The target is a HEAT repeat-containing protein from Bacillaceae.

Target sequence: MNKKKLIELLLDEQVDDATRDDCAIYLADFDDEEVISVLINVANNKNEEEMIRATCGESLAEIWIRKNQINFDVLANLEESALEEALGLIKHKNPQWYMEYEKHNK

Starting minibinder: QTRLEYTEEALSRLPAEHGAELRALFEEIKKYSKDSPEYEDIYFQARELYRELRKRFPEEFRPV

Backbone model:
């Protein structure tokens, strides 16, 4: 999948939500700063469709798990379904990170 | 739309031949309360498998 095209489609409000959701999933196969920044910005966009935000949070967690390197400040700043999906995947795949999050973010 | 309803809708976009295991997980999840740890575990198993299958068979992705 072309990274630039995936980002373009994810950010295009005129593209249907199913296609945008798939783009958010496919972007989890990248790990560069551009992709991570895009996923963070969409996950934190309060005007964005909640389920798209959720998938972006899920993709961030997938990238962190694959790299074995988490950003706890980004995780703590996620909200609603984006936080729930990211935390759930982390709890399932890396319970130690989940416990660390809970220690600092009741 | 609830998060579970969204996930089930997303699963319907998989071709039937790849979705049998996922559909079995969503039948199993019905046995548990939404607040139970069993429900949560099955839900995230289903999400992980869905994401893996979607990436594994990208030629079946149909952008509009």
């Amino acid at each position: 999948m072309n990274k630039k095209k995936l980002i373009e489609l994810l950010l295009d409000e005129q593209v249907d939500d199913a296609t945008r959701d798939d783009c958010a999933i496919y972007l989890a196969d990248f790990d560069d700063e551009e992709v991570i920044s895009v996923l963070i910005n969409v996950a934190n966009n309060k005007n964005e469709e909640e389920m798209i935000r959720a998938t972006c949070g899920e993709s961030l967690a997938e990238i962190w798990i694959r790299k074995n390197q988490i950003n706890f400040d980004v995780l703590a700043n996620l909200e609603e379904s984006a936080l729930e999906e990211a935390l759930g995947l982390i709890k399932h795949k890396n319970p130690q990170w989940y416990m660390e999050y809970e220690k600092h973010n009741k | 739309q609830t998060r579970l309803e969204y996930t089930e809708e997303a699963l319907s976009r998989l071709p039937a031949e790849h979705g049998a295991e996922l559909r079995a997980l969503f039948e199993e999840i019905k046995k548990y309360s939404k607040d139970s740890p069993e429900y949560e575990d099955i839900y995230f198993q289903a999400r992980e498998l869905y994401r893996e299958l979607r990436k594994r068979f990208p030629e079946e992705f149909r952008p509009v």

All structures here were predicted, and every binding outcome was computed from them rather than measured.

The first step was R47S/R51F/V64T, and predicted binding went sharply down. In the starting design, the binder's R47 formed a salt bridge with target E58, and its V64 made a backbone hydrogen bond to target T19. Binder R51, also on helix 3 with R47, lay against target I25, bridged to E58 and E62, and hydrogen-bonded to S59. The variant could not be placed reliably, plausibly because two positive charges had been withdrawn from an acidic surface. The starting design remained the template, the best design so far and the basis for the next swaps.

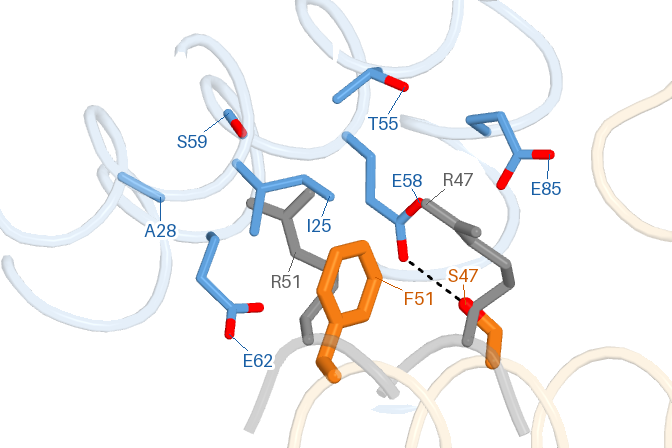
R51F and R47S near target I25, E58, S59 and E62, with old side chains gray, new ones orange and target residues blue. In every panel, a dashed line is a polar contact in that particular model; the description keeps to bonds found in a majority of the models.

The computed verdict on R51I/P58W/F61L was a large loss in affinity. In the binder's tail, P58 had rested on target Y26, while F61 only grazed target D22. Again no dependable pose emerged. Isoleucine at 51 could not have kept the arginine's salt bridges, although the tail swaps may have contributed too.

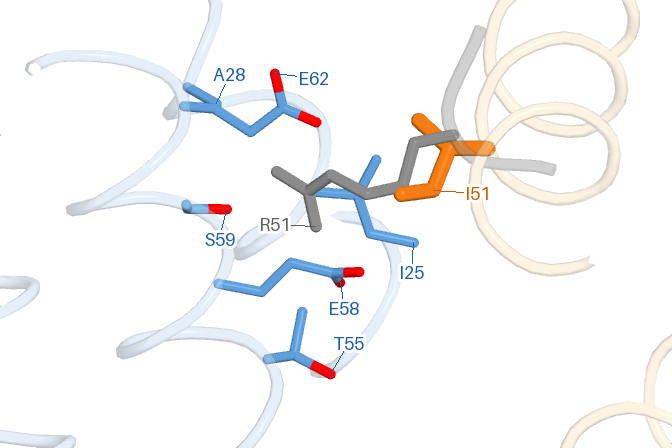
R51I beside target I25, E58, S59 and E62.

For this binder, F44W/R54K/P63N greatly helped predicted binding. On helix 3, F44 had covered target E85, G88 and H92, and W44 extended that coverage to E58 and L89. Nearby, binder E48 gained packing on target L89 and a hydrogen bond to H92. K54 kept the arginine's salt bridge to target D22 but gave up its contacts with Y26, while position 63 had no lasting contact either way. A larger ring lying over glycine, which has no side chain to obstruct it, is an attractive explanation, but it was not tested alone. All three swaps entered the template.

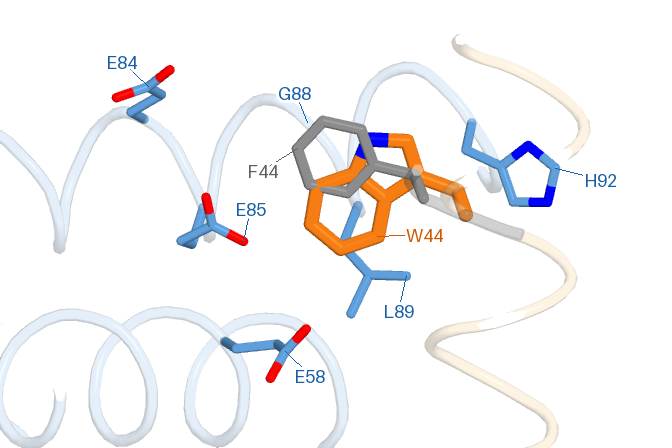
F44W against target E58, E85, G88, L89 and H92.

Swapping in R13K/R56K left a binder predicted to be weaker than the template. Neither position, on helices 1 and 3 respectively, touched the target consistently before or after, and both kept their charge. Binder Y43 even recovered a hydrogen bond to target E85 that the previous step had lost. The contacts did not explain this decline.

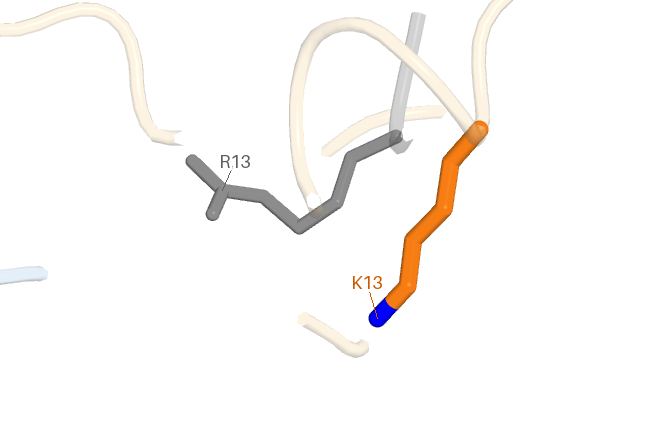
R13K, with the old binder laid onto the new pose and no target residue close enough to draw.

Per the model, binding after R3H/R51E moved steeply downward. R3, on the binder's helix 1, had packed against target E85 and paired with its charge, something a mostly neutral histidine does poorly. Glutamate at 51 would have faced target E58 and E62 with their own charge. Repulsion was a reasonable suspicion, but there was no trustworthy pose in which to check it.

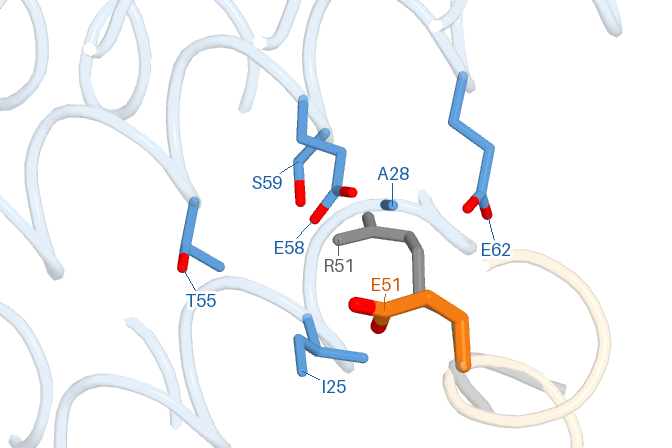
R51E laid onto the earlier design's pose, near target E58, S59 and E62.

S33P/L49A/Y50F likely made the binder much looser than the template. Its loop position 33 and helix 3 position 49 made no sustained target contact, and position 50 only brushed target I25 with either ring. Elsewhere, packing on I25 passed from binder K55 to K54, and R3 gained a hydrogen bond to the backbone of target M51. These small changes hardly accounted for the loss. Proline's rigidity or the trimmed leucine may have disturbed the binder's own fold.

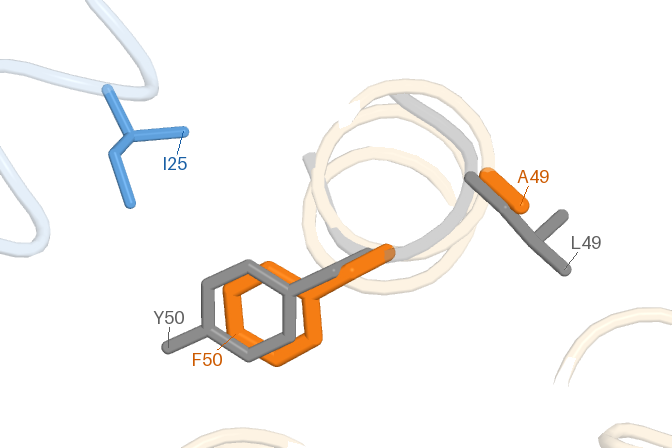
Y50F and L49A, with target I25.

With E48Q/R51Y, predicted binding fell a long way. Binder E48 had packed on target L89 and K93, hydrogen-bonded to H92 and formed a salt bridge with K93. Glutamine retains its shape without its charge, and tyrosine likewise could not supply R51's attraction to target E58 and E62. Losing both sets of salt bridges may be why the model found no convincing arrangement.

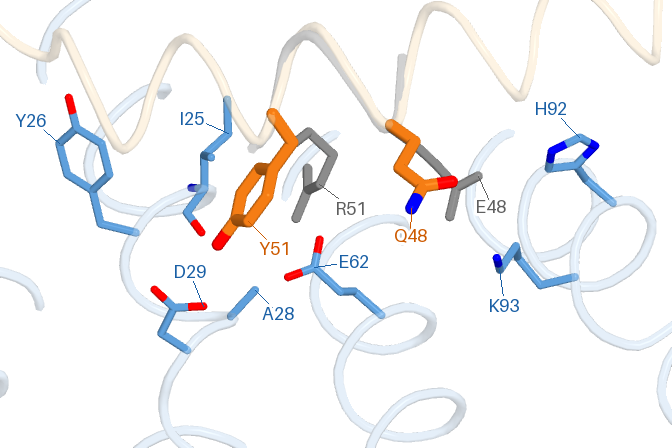
R51Y and E48Q laid onto the earlier design's pose, near target I25, E62, H92 and K93.

My read on E48A/P58I, from the prediction, was a heavy loss in affinity. Binder A48 no longer reached target L89, H92 or K93. In the tail, I58 packed on target M1 and Y26, where the template's proline had only skimmed Y26. The added nonpolar contact apparently could not make up for the missing glutamate, though removing proline may have had a cost of its own.

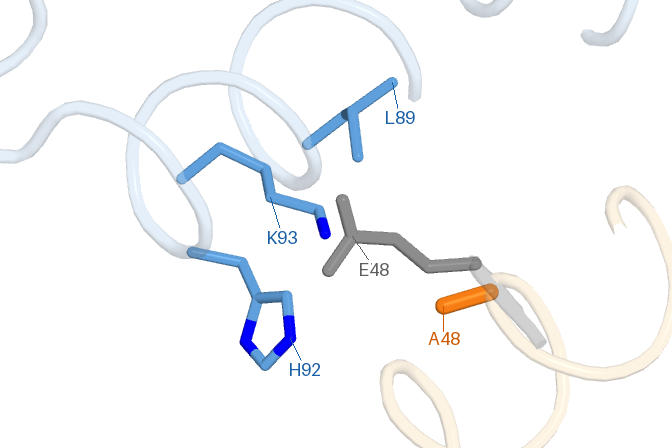
E48A opposite target L89, H92 and K93.

The helix 3 swaps D41N/Q45N/K55R hindered binding in the model. Binder position 41 stayed at the fringe of target H92, while N45 formed a new hydrogen bond to that histidine. R55 preserved the lysine's salt bridges to target D29 and E62, but leaned on Y26 instead of I25. With the charge pairs intact and a hydrogen bond added, the contacts offered no clear reason for the drop.

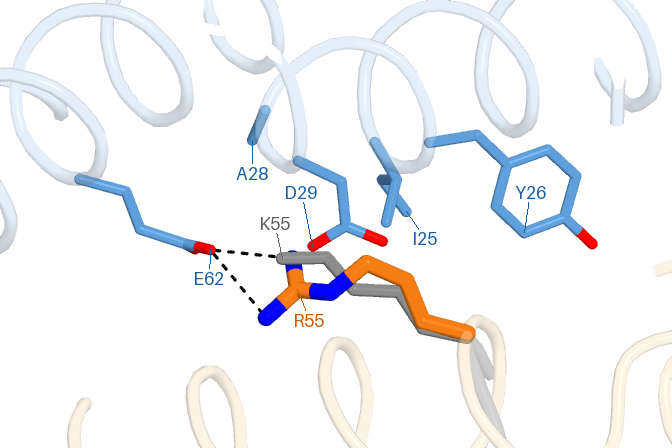
K55R among target I25, Y26, D29 and E62.

Introducing D41K/R51K/K55L gave a weaker binder by prediction, and the pose shifted. Binder K41 lost touch with target H92. K51 still bridged to target E58 and E62 but lacked the hydrogen bond to S59, and L55 traded the salt bridges to D29 and E62 for packing on Y26. Binder E48 also stopped packing on target L89 and K93. This was a milder setback than the earlier steps involving 51, suggesting that lysine's charge preserved part of the arginine's role.

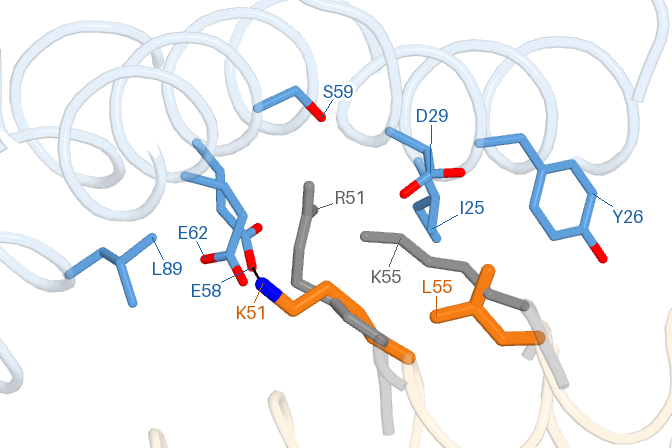
R51K and K55L near target Y26, D29, E58, S59 and E62.

After R3Y/K54Y, modelled binding moved far below the template's. Binder Y3 packed on target M51, A54 and E85 and hydrogen-bonded to T55. Binder Y54 lay against target D22, I25 and Y26, with hydrogen bonds as well. Yet the salt bridges from 3 to E85 and from 54 to D22 were gone. On so acidic a target, broader contact seemed a poor exchange for complementary charge.

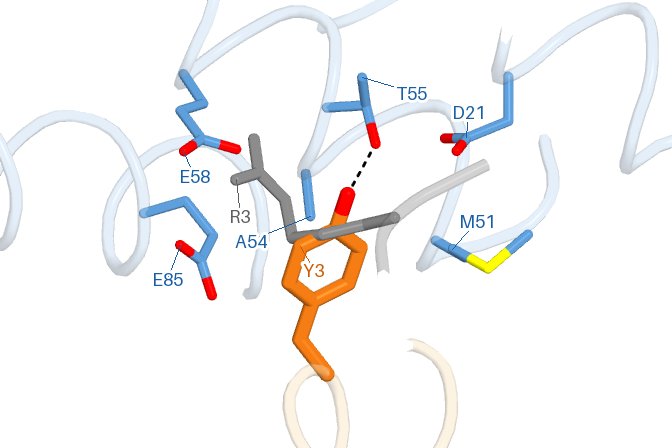
R3Y near target M51, A54, T55 and E85, with the old binder laid onto the new pose.

R47H/E48D was expected to loosen binding considerably, and it yielded no credible pose. These neighbors on the binder's helix 3 had formed salt bridges with target E58 and K93, respectively. Histidine is shorter than arginine and usually uncharged, while aspartate keeps glutamate's charge but is one carbon shorter. Reach may therefore have mattered along with charge, though the two swaps could not be separated.

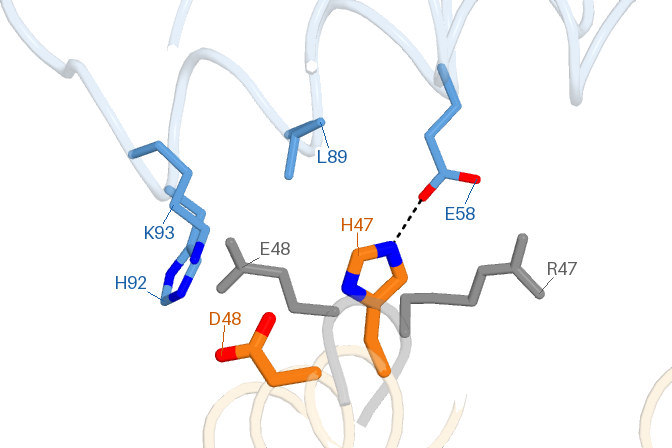
E48D and R47H near target E58, L89, H92 and K93.

Under E40Q/Y43R/R51N, computed binding went down markedly. Binder E40 had paired with target K91, and Y43 had lightly touched target E85. The new arginine might have suited E85, but glutamine removed the charge facing K91, and asparagine was too short and neutral to stand in for R51. The complex could not be modelled with confidence, so these remained inferences.

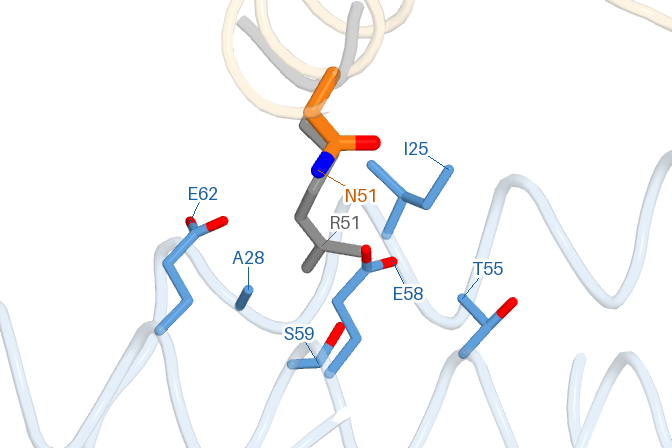
R51N laid onto the earlier design's pose, near target I25, E58, S59 and E62.

The model's verdict on A10E/Y50F was a gain in affinity. On the binder's helix 1, A10 had made no regular contact, and E10 now sat near target D22, normally an unfavorable pairing. F50 grazed target I25 just as tyrosine had. The new contacts appeared elsewhere: binder R3 hydrogen-bonded to the backbone of target M51 and packed on A54, and binder Y6 packed on M51. Helix 1 may have seated better, but the changed side chains did not reveal why, and Y50F had also been part of an earlier large loss. Both swaps were carried into the template.

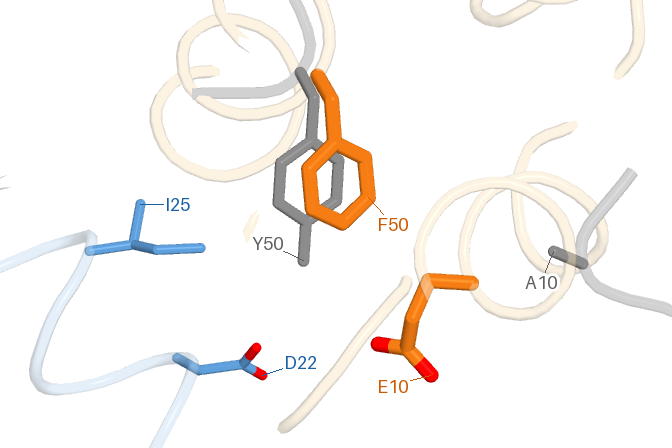
A10E and Y50F near target D22 and I25, with the old binder laid onto the new pose.

Y43V/P58A/V64Y badly hindered predicted binding relative to this new template. Binder V43 could not make the hydrogen bond that Y43 now formed with target E85. In the tail, A58 kept target Y26 but lost M1, and Y64 kept L9 while exchanging Y26 for T19. Binder R3 also lost its hold on target M51, A54 and T55. The damage thus seemed spread across the interface, with no single swap clearly responsible.

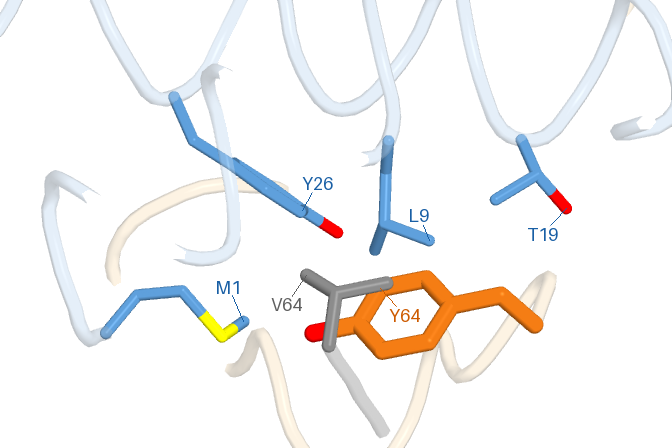
V64Y near target L9, T19 and Y26, with the old binder laid onto the new pose.

Swapping in K55E/F61I produced a much weaker binder in the prediction. Binder E55 packed on target Y26, but it forfeited the salt bridges to D29 and E62 and put a negative charge beside D29. I61 found some packing on target L9, while binder E48 lost contacts with target L89, H92 and K93. The charge reversal was the likelier cause.

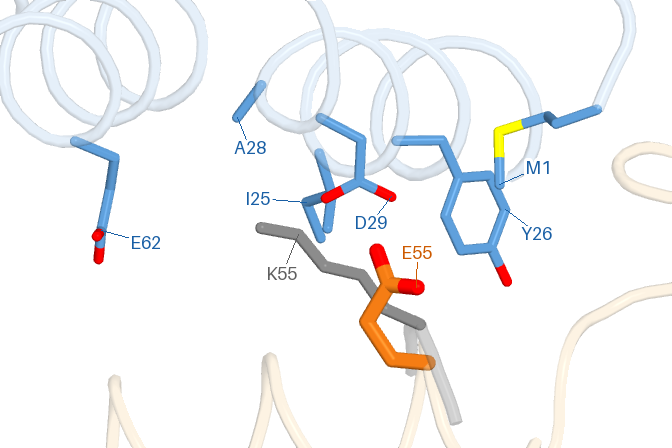
K55E near target Y26, D29 and E62.

Per the model, R51M/K55R/R62I moved binding strongly downward. Binder M51 still packed on target I25 and E58, but had no salt bridges and no hydrogen bond to S59. R55 held target D29 and lost E62. In the tail, R62 had packed on target A18 and T19 and bridged to D22, whereas I62 merely packed on T19 and Y26. Filling the space was apparently not enough without the charges.

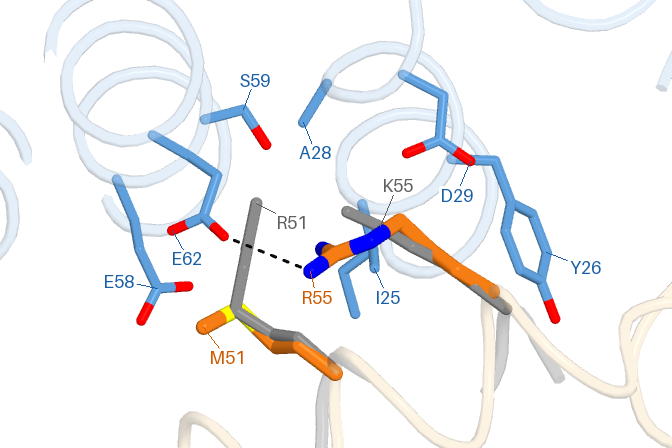
R51M and K55R near target I25, D29, E58, S59 and E62.

W44P/R62G likely made the binder far looser, and its pose shifted. Of the broad target patch under W44, proline touched only H92, and glycine at 62 abandoned target A18, T19 and D22. Binder R3 again came away from target M51, A54 and T55. Proline lacks the backbone NH that a helix needs, so it may also have distorted helix 3.

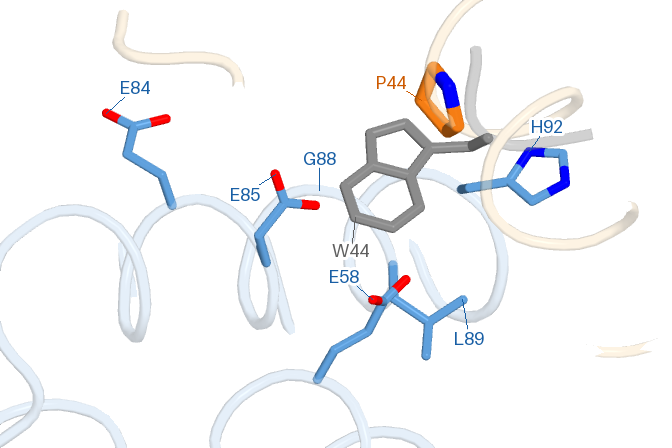
W44P opposite target E58, E85, G88, L89 and H92.

With E48R/R62E, predicted binding dropped steeply. Binder R48 still packed on target L89 and K93, but met K93 with a like charge and lost the hydrogen bond to H92. Binder E62 made no lasting contact, giving up the salt bridge to target D22, and V64 came off target L9 and Y26. Both reversals ran against the local charge, which probably explained the loss.

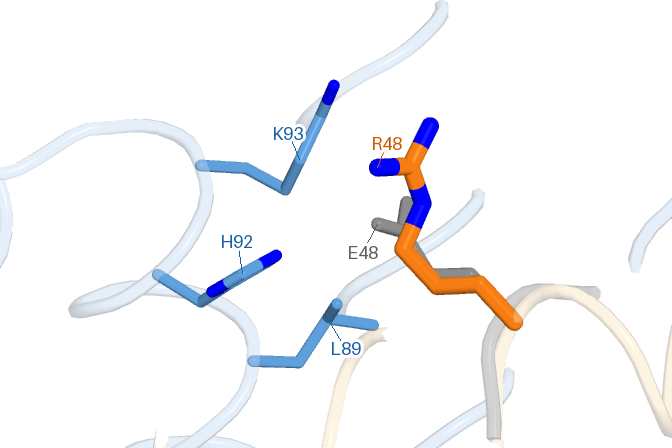
E48R beside target L89, H92 and K93.

The best design overall carried A10E/F44W/Y50F/R54K/P63N. It had a confidently modelled interface and was predicted to bind far better than the start.

Final sequence: QTRLEYTEEELSRLPAEHGAELRALFEEIKKYSKDSPEYEDIYWQARELFRELKKRFPEEFRNV

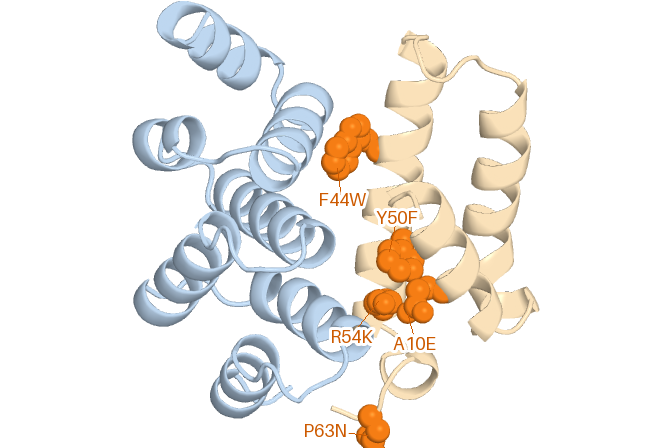
The final complex, with the target pale blue, the binder pale orange and side chains that differ from the start as orange spheres.

The predictions favored a binder that matched this target's charges patch by patch, chiefly from helix 3. They favored arginine at binder position 51, facing target E58, S59 and E62, since every variant that replaced it fared worse. Further positive side chains met target acids: binder R47 at E58, K54 and R62 at D22, K55 at D29 and E62, and R3 at E85 and E58. The target's basic edge called for the opposite, with binder E48 reaching H92 and K93, and E40 facing K91.

The favored packing came from tryptophan at binder position 44, spread over target G88, L89 and H92, supported by binder Y6 on target M51 and by P58 and V64 around target Y26. Because swaps always came in groups, these assignments were inferences. What the predictions disfavored was reversing or neutralizing the paired charges, shortening the side chains that carried them, trading salt bridges for extra packing, and putting proline into helix 3.